Researcher: The target is an inorganic pyrophosphatase from Actinomycetes, with this sequence: MGDFFALLDALARGNDLVVDRPRGRPHPRIPEAVYPLDYGHLLGTRGGDGAEVDVFVGSARGLGVVGVLLTTDLAKGDVETKVLLDCTADEIAAARAFCADVLRIGGELVPRPPPSPASSPSPPPSGTR

The starting design is a 75-residue minibinder: NKYNMIKNIKKIAEELKIYKKIGKEKGDKRLLDKVEELEALIERAEKAIGDDEKFAKIYEDLEYLFNIAEKKVNQ

Here is the predicted structure of the unmutated complex.
């Protein structure tokens, strides 16, 4: 149950993060496209394109993997999964909007299901519902 | 100093020719994309040559990203 996200969370814990794009830094080819979160990759991992798994890193340290964004880049002809690590609801919305509206590569959100009812209170709903 | 940054940009540009060849030979789309990003930063730095603050900031981004790419290529 939730094996995909539990395994992905373990992958993120077991591999070092390299931040390619610190928050506030512009995209190299699109200077007006400023990254809303740290964006990087997990060393020693392999995604669908044969390269390391990409990650947006939020401010909620210790929260772990909270979902993924599915992106389609028509220019490259690839589909990627971008992990959402330690992201608040607002940071998830910001990463999604950045991918969809600024980079124009889509950004279908697959949220990690909340734990069972005996768990901690849920975060507030996304402002973009 | 700025003179040394400009010399290093030229050195990086030569290294990127090698990385581009490697990327094409291996079909490594991620490496080729990173090369294109670094080339874009070089072009922006050159266009900003008369603005010391802007040049230095672009150079910092260039150096940062290049170090990541160099480690990846060299393992």
């Amino acid at each position: 149950m939730g094996d995909f996200f539990a395994l992905l969370d373990a992958l993120a814990r077991g591999n070092d993060l390299v931040v390619d794009r610190p928050r506030g830094r512009p995209h190299p080819r699109i200077p007006e496209a400023v990254y809303p979160l740290d964006y990087g990759h997990l060393l020693g991992t392999r995604g669908g394109d044969g390269a390391e798994v990409d990650v947006f890193v939020g401010s909620a340290r210790g929260l772990g993997v909270v979902g993924v964004l599915l992106t389609t880049d028509l220019a490259k002809g690839d589909v990627e999964t971008k992990v959402l690590l330690d992201c608040t609801a607002d940071e998830i919305a910001a990463a999604r909007a950045f991918c969809a509206d600024v980079l124009r590569i889509g950004g279908e959100l697959v949220p990690r299901p909340p734990p069972s009812p005996a768990s901690s209170p849920s975060p507030p709903p996304s402002g973009t519902r | 100093n700025k003179y040394n940054m400009i010399k290093n940009i030229k050195k990086i540009a030569e290294e990127l020719k090698i990385y581009k060849k490697i990327g094409k030979e291996k079909g490594d789309k991620r490496l080729l994309d990173k090369v294109e990003e670094l080339e874009a930063l070089i072009e922006r730095a050159e266009k900003a040559i008369g603005d010391d603050e802007k040049f230095a900031k672009i150079y910092e981004d260039l150096e940062y990203l290049f170090n990541i790419a160099e480690k990846k290529v060299n393992q």

How does it sit on the target?

Modeller: Its second and third helices lie across target strands and loops. Binder D33, E36, E37 and D61 pair with a basic patch that includes target R21, R25 and R29, while binder R30, K34 and K72 reach acidic residues. Binder L41, R44, Y64 and I68 rest against target prolines and valines. These structures, and every effect on binding, are computed judgments from a predictive model rather than measurements.

Researcher: What does R44M do? Binder R44, on helix 2, hydrogen-bonds to the backbone of target P28 and leans on P31.

Modeller: Predicted affinity is lower, and the variant has no reliable placement. Methionine keeps a long side chain but cannot donate that hydrogen bond, which may explain the loss.

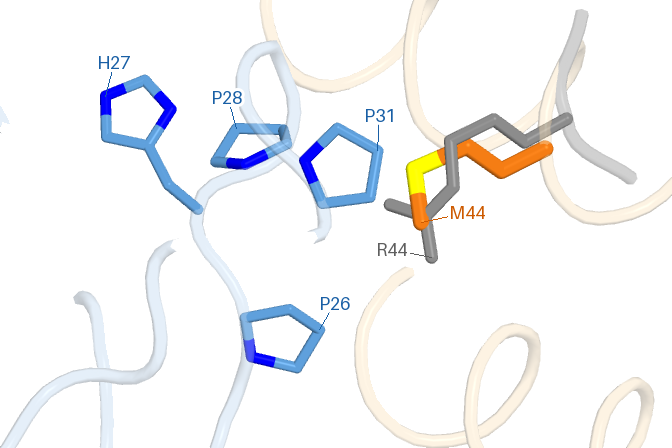
Binder R44M, with the old side chain gray, the new one orange, and target P26, H27, P28 and P31 blue. Only one of the repeated predictions is pictured each time, with dashes for its possible hydrogen bonds; the description keeps to bonds found in a majority of the models.

Researcher: And D61A/K72M? On helix 3, binder D61 lies against target R25 in a salt bridge, and binder K72 pairs with target E52.

Modeller: Predicted affinity falls sharply. The binding geometry becomes uncertain, plausibly because neither replacement can form a salt bridge. The mutations come together, so their shares cannot be separated.

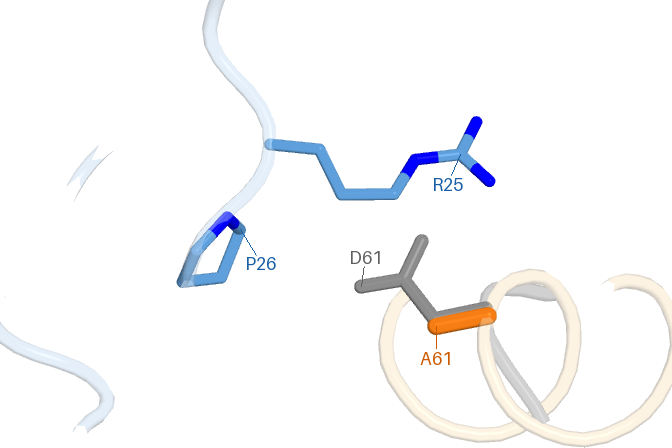
Binder D61A, laid onto the earlier design's pose, beside target R25 and P26.

Researcher: Binder R30 forms salt bridges with target D49 and D54 and touches A51. How does R30N fare?

Modeller: It is computed to be unfavorable, with no trustworthy pose to inspect. A short, neutral asparagine probably lacks both the reach and the charge for this acidic patch.

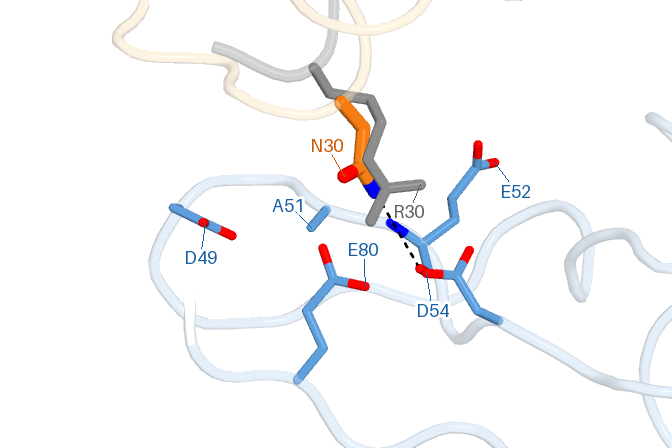
Binder R30N with target D49, A51, E52, D54 and E80.

Researcher: What about R44K, at the arginine that meets target P28 and P31?

Modeller: Predicted affinity is much lower, and the complex cannot be modelled with confidence. Positive charge alone seems insufficient here. Arginine's flat guanidinium group may offer packing and hydrogen-bonding geometry that lysine's amine lacks.

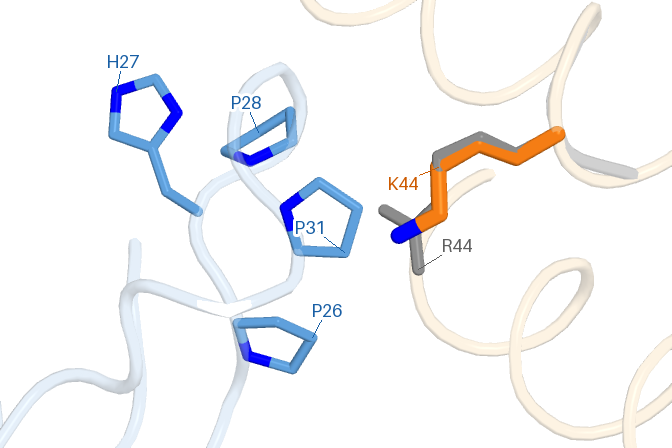
Binder R44K, laid onto the earlier design's pose, with target P26, H27, P28 and P31.

Researcher: Binder Y64 hydrogen-bonds to the backbone of target V19 and lies across V19, D20 and P22. What happens with Y64Q?

Modeller: Predicted affinity falls, leaving the new contacts uncertain. Glutamine can donate a hydrogen bond, but presumably cannot replace a broad ring that covers this surface while positioning a hydroxyl.

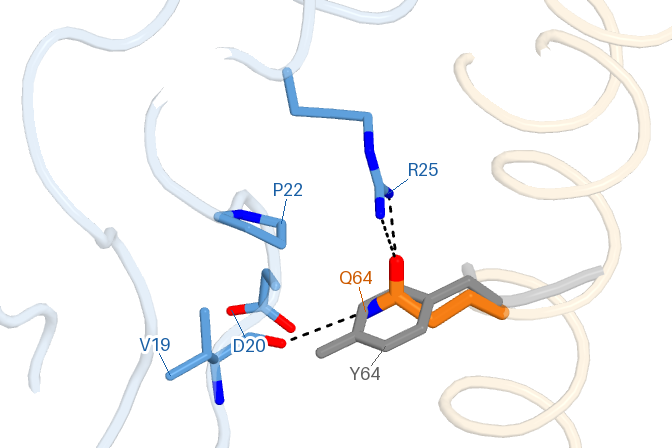
Binder Y64Q with target V19, D20, P22 and R25.

Researcher: And R44G, again opposite target P28 and P31?

Modeller: That is predicted to be damaging, so the start remains the working design. No dependable pose emerges. Glycine removes the side chain and may loosen the helix, though why it costs less than lysine is unclear.

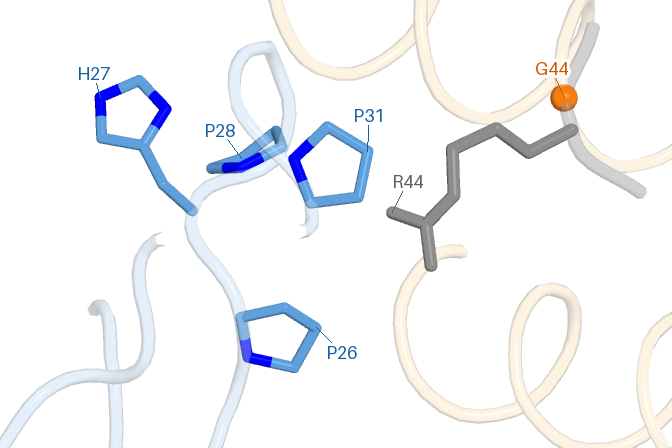
Binder R44G with target P26, H27, P28 and P31.

Researcher: The next trial is E37D/L41I, on helix 2. Binder E37 pairs with target R21 and R29 and lies against P28 and R29, while binder L41 also touches P28.

Modeller: Predicted affinity rises, and both mutations enter the working design. D37 keeps both salt bridges, both new residues touch target P28, and binder E36 now rests against target R29. The shorter acid may fit this gap better, but this trial cannot divide the credit.

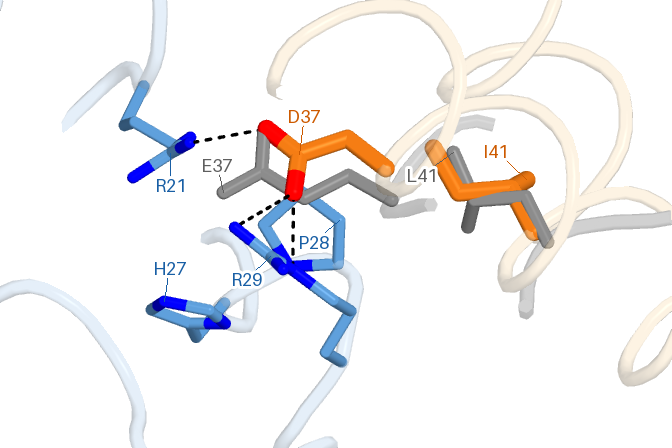
Binder E37D/L41I with target R21, H27, P28 and R29.

Researcher: So binder E36 has both packing and a salt bridge with target R29. What does E36D do?

Modeller: It is predicted to be tolerated, with no clear gain, and E36 stays. Aspartate only grazes R29, suggesting that this bridge is dispensable, perhaps because other binder acids engage the same arginine.

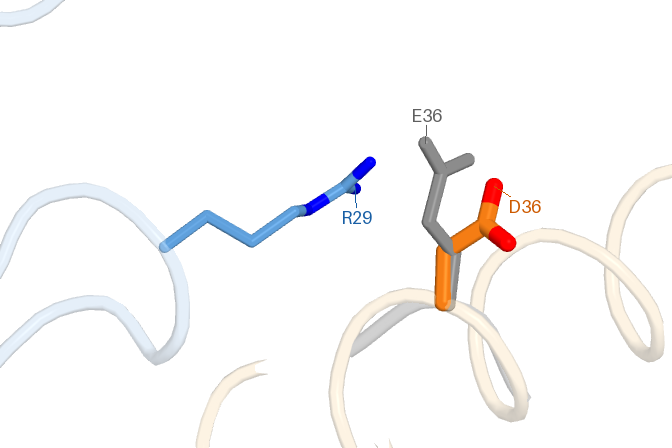
Binder E36D beside target R29.

Researcher: Binder K57, on helix 3, has no consistent contact with the target. How about K57S?

Modeller: Predicted affinity is higher, and S57 is carried forward. It hydrogen-bonds to target R25, including through a backbone interaction. Removing a positive charge near that arginine may also help.

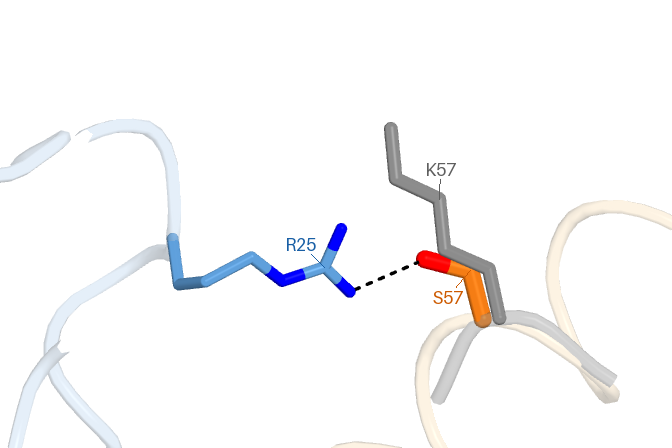
Binder K57S beside target R25.

Researcher: In this working design, binder K72 only brushes target E52. What follows from K72R?

Modeller: It is computed to be strongly favorable and is kept. R72 makes a salt bridge with E52, probably aided by its longer reach and broader charged group. Elsewhere, binder R30 gains target D20 and H41 while leaving A51, and binder D33 trades target K76 for R21. The benefit may therefore extend beyond the new bridge.

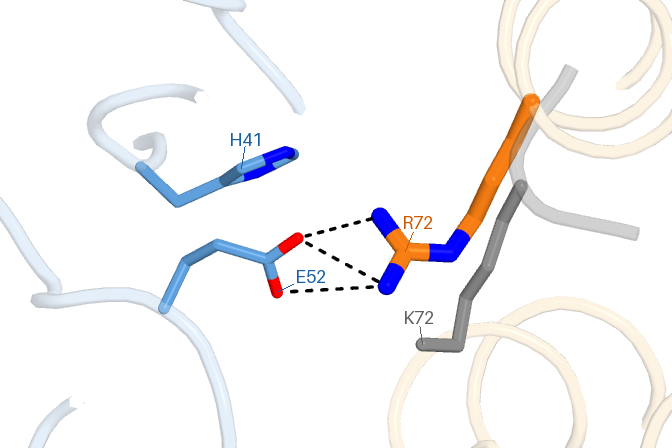
Binder K72R with target H41 and E52.

Researcher: Binder D33 now bridges target R21 and R29. And D33E?

Modeller: Predicted affinity is essentially unchanged, so D33 stays. Glutamate keeps only the R21 bridge. Binder R44 regains its hydrogen bond to target P28, while binder R30 loses target D20 and binder Y64 loses its packing against target V19. These shifts may roughly cancel.

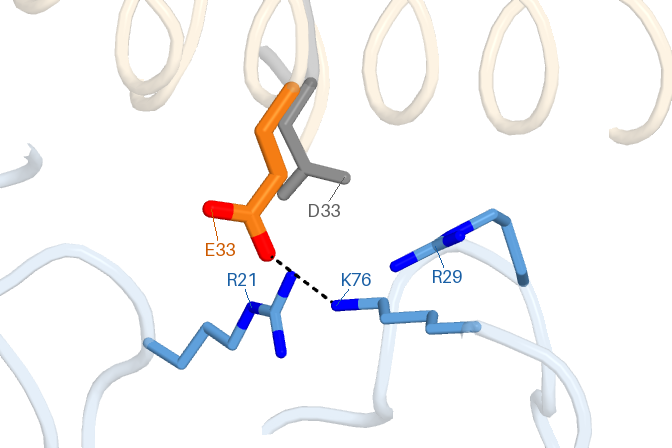
Binder D33E with target R21, R29 and K76.

Researcher: What about R44I? In the working design, that arginine rests on target P31.

Modeller: Predicted affinity falls steeply. Isoleucine scarcely reaches target P28 or P31, binder S57 loses its hydrogen bonds to target R25, and binder D33 switches from target R21 to K76. Together with the other replacements, this suggests that arginine's length and headgroup help seat the binder against this loop.

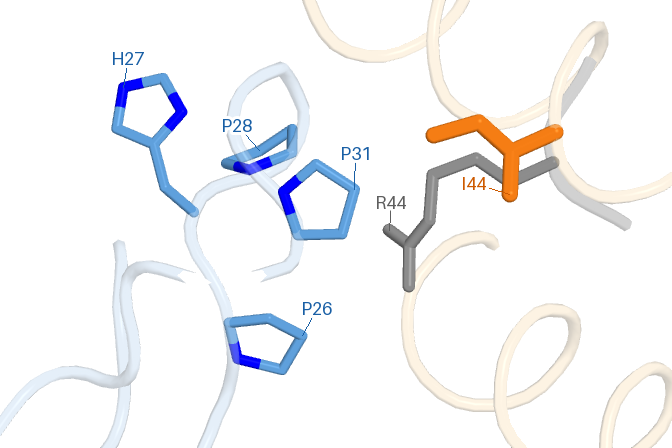
Binder R44I with target P26, H27, P28 and P31.

Researcher: Binder L65, on helix 3, has only glancing contact with target D20 and P28. How does L65E compare?

Modeller: It is predicted to be severely damaging. E65 does form a salt bridge with target R21, but binder D33 loses target R21 and R29, taking K76 instead. Binder R30 loses target D20, and binder K34 ends up near the like-charged R21. The added acid seems to disrupt an existing charge network.

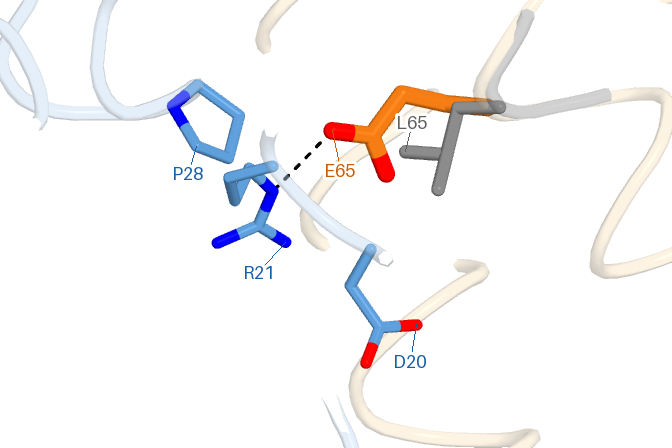
Binder L65E with target D20, R21 and P28.

Researcher: And S57D, replacing the serine that hydrogen-bonds to target R25?

Modeller: Predicted affinity holds about level, and S57 is retained. A salt bridge to R25 replaces the hydrogen bonds, so either small polar residue appears to suit that arginine.

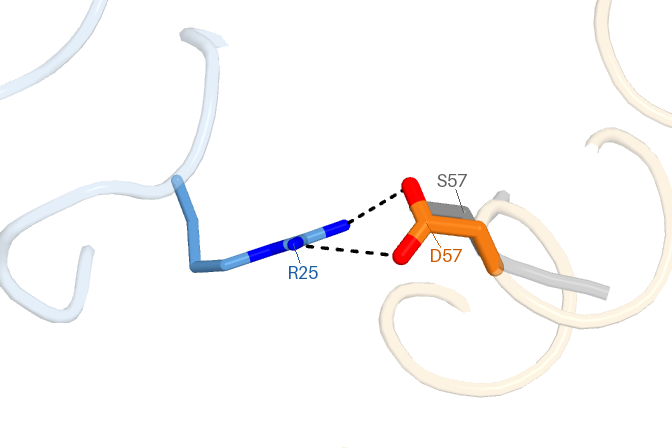
Binder S57D beside target R25.

Researcher: Next is R30H/D61W. Binder R30 bridges target D20, E52 and D54, lies against H41 and E52, and hydrogen-bonds to the E52 backbone. Binder D61 pairs with target R25.

Modeller: The pair is computed to be highly unfavorable. H30 touches and hydrogen-bonds to target H41, and W61 spreads over target R25, P26 and P28. The new contacts apparently cannot repay the lost salt bridges, although neither mutation can be blamed alone.

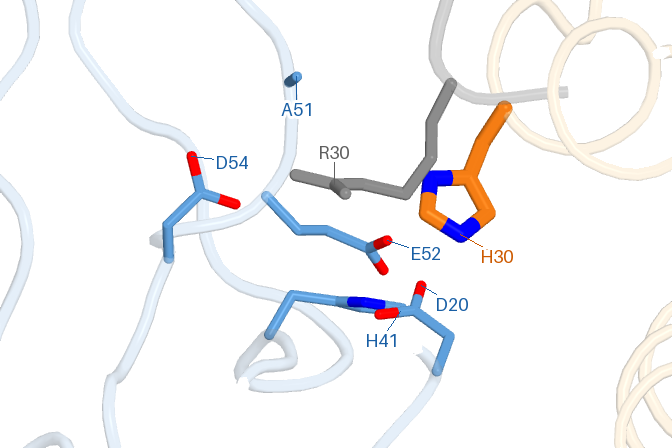
Binder R30H with target D20, H41, A51, E52 and D54.

Researcher: What of E36D/Y64V? Binder E36 pairs with target R29, while binder Y64 covers target V19 and P22 and bonds to the V19 backbone.

Modeller: Predicted affinity is lower. D36 hardly meets R29, and V64 touches target P22 and R25 but leaves V19. Binder I68 loses target V18, and binder E60 engages R25 as binder S57 lets go. E36D was tolerated in an earlier design, so losing tyrosine is the likelier cause.

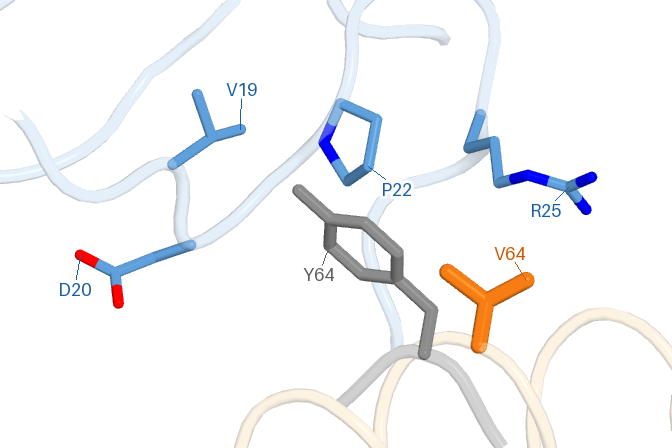
Binder Y64V with target V19, D20, P22 and R25.

Researcher: Binder D37 bridges target R21 and R29 and touches P28. What does the reversion D37E do, with I41 still present?

Modeller: Predicted affinity falls substantially. Glutamate has the same partners, so its own contacts do not explain this. However, binder D33 loses target R21, binder A40 leaves target R29, and binder S57 loses its backbone hydrogen bond with target R25. The extra methylene may shift the surrounding fit.

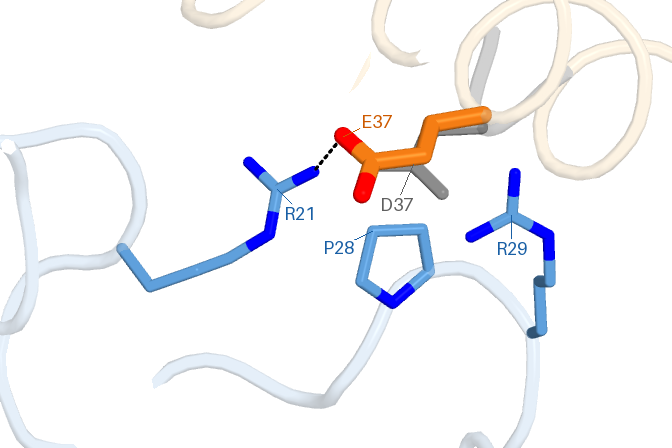
Binder D37E with target R21, P28 and R29.

Researcher: And the reversion S57K, where serine hydrogen-bonds to target R25?

Modeller: It is predicted to be damaging. Lysine finds no lasting partner, and binder D33 loses target R21. This supports the idea that a long, positive side chain is a poor neighbour for R25.

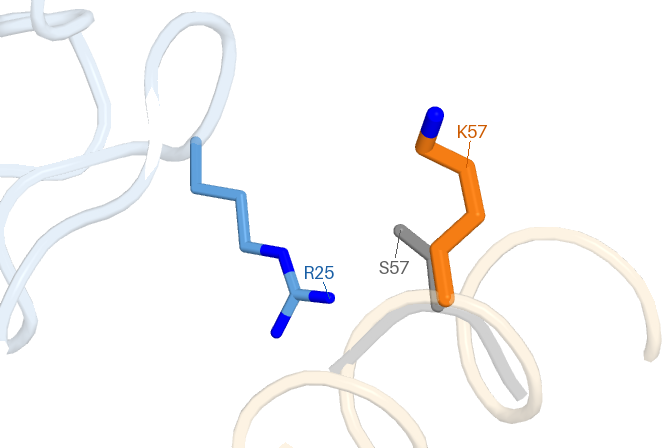
Binder S57K beside target R25.

Researcher: Which design ranks best overall?

Modeller: The one carrying E37D/L41I/K57S/K72R, with a confidently modelled interface and much higher predicted affinity than the start: NKYNMIKNIKKIAEELKIYKKIGKEKGDKRLLDKVEDLEAIIERAEKAIGDDEKFASIYEDLEYLFNIAEKRVNQ

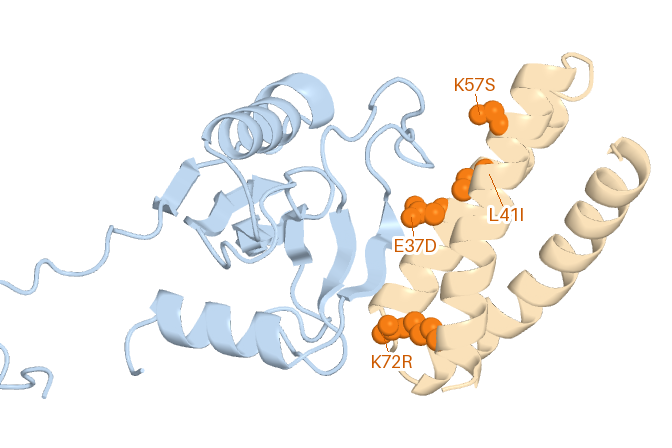
The whole final complex, with the target pale blue, the binder pale orange, and side chains that differ from the start as orange spheres.

Researcher: What does this target want from a binder?

Modeller: The predictions favor matched charges on side chains of suitable length. Target R21 and R29 suit acids at binder 33 and 37, specifically aspartate at 37, while either acid serves at 33 or 36. Target R25 suits serine or aspartate at binder 57 and probably an acid at 61, which changes only in paired mutations. Target D20, E52 and D54 favor arginines at binder 30 and 72, alongside binder K34.

For packing, the predictions favor binder R44 against target P31 and binder Y64 against target V19 and P22, with binder I41 and I68 covering target P28 and V18. They argue against replacing R30, R44 or Y64, placing lysine at 57, or adding glutamate at 65, where a new salt bridge comes at the expense of existing ones.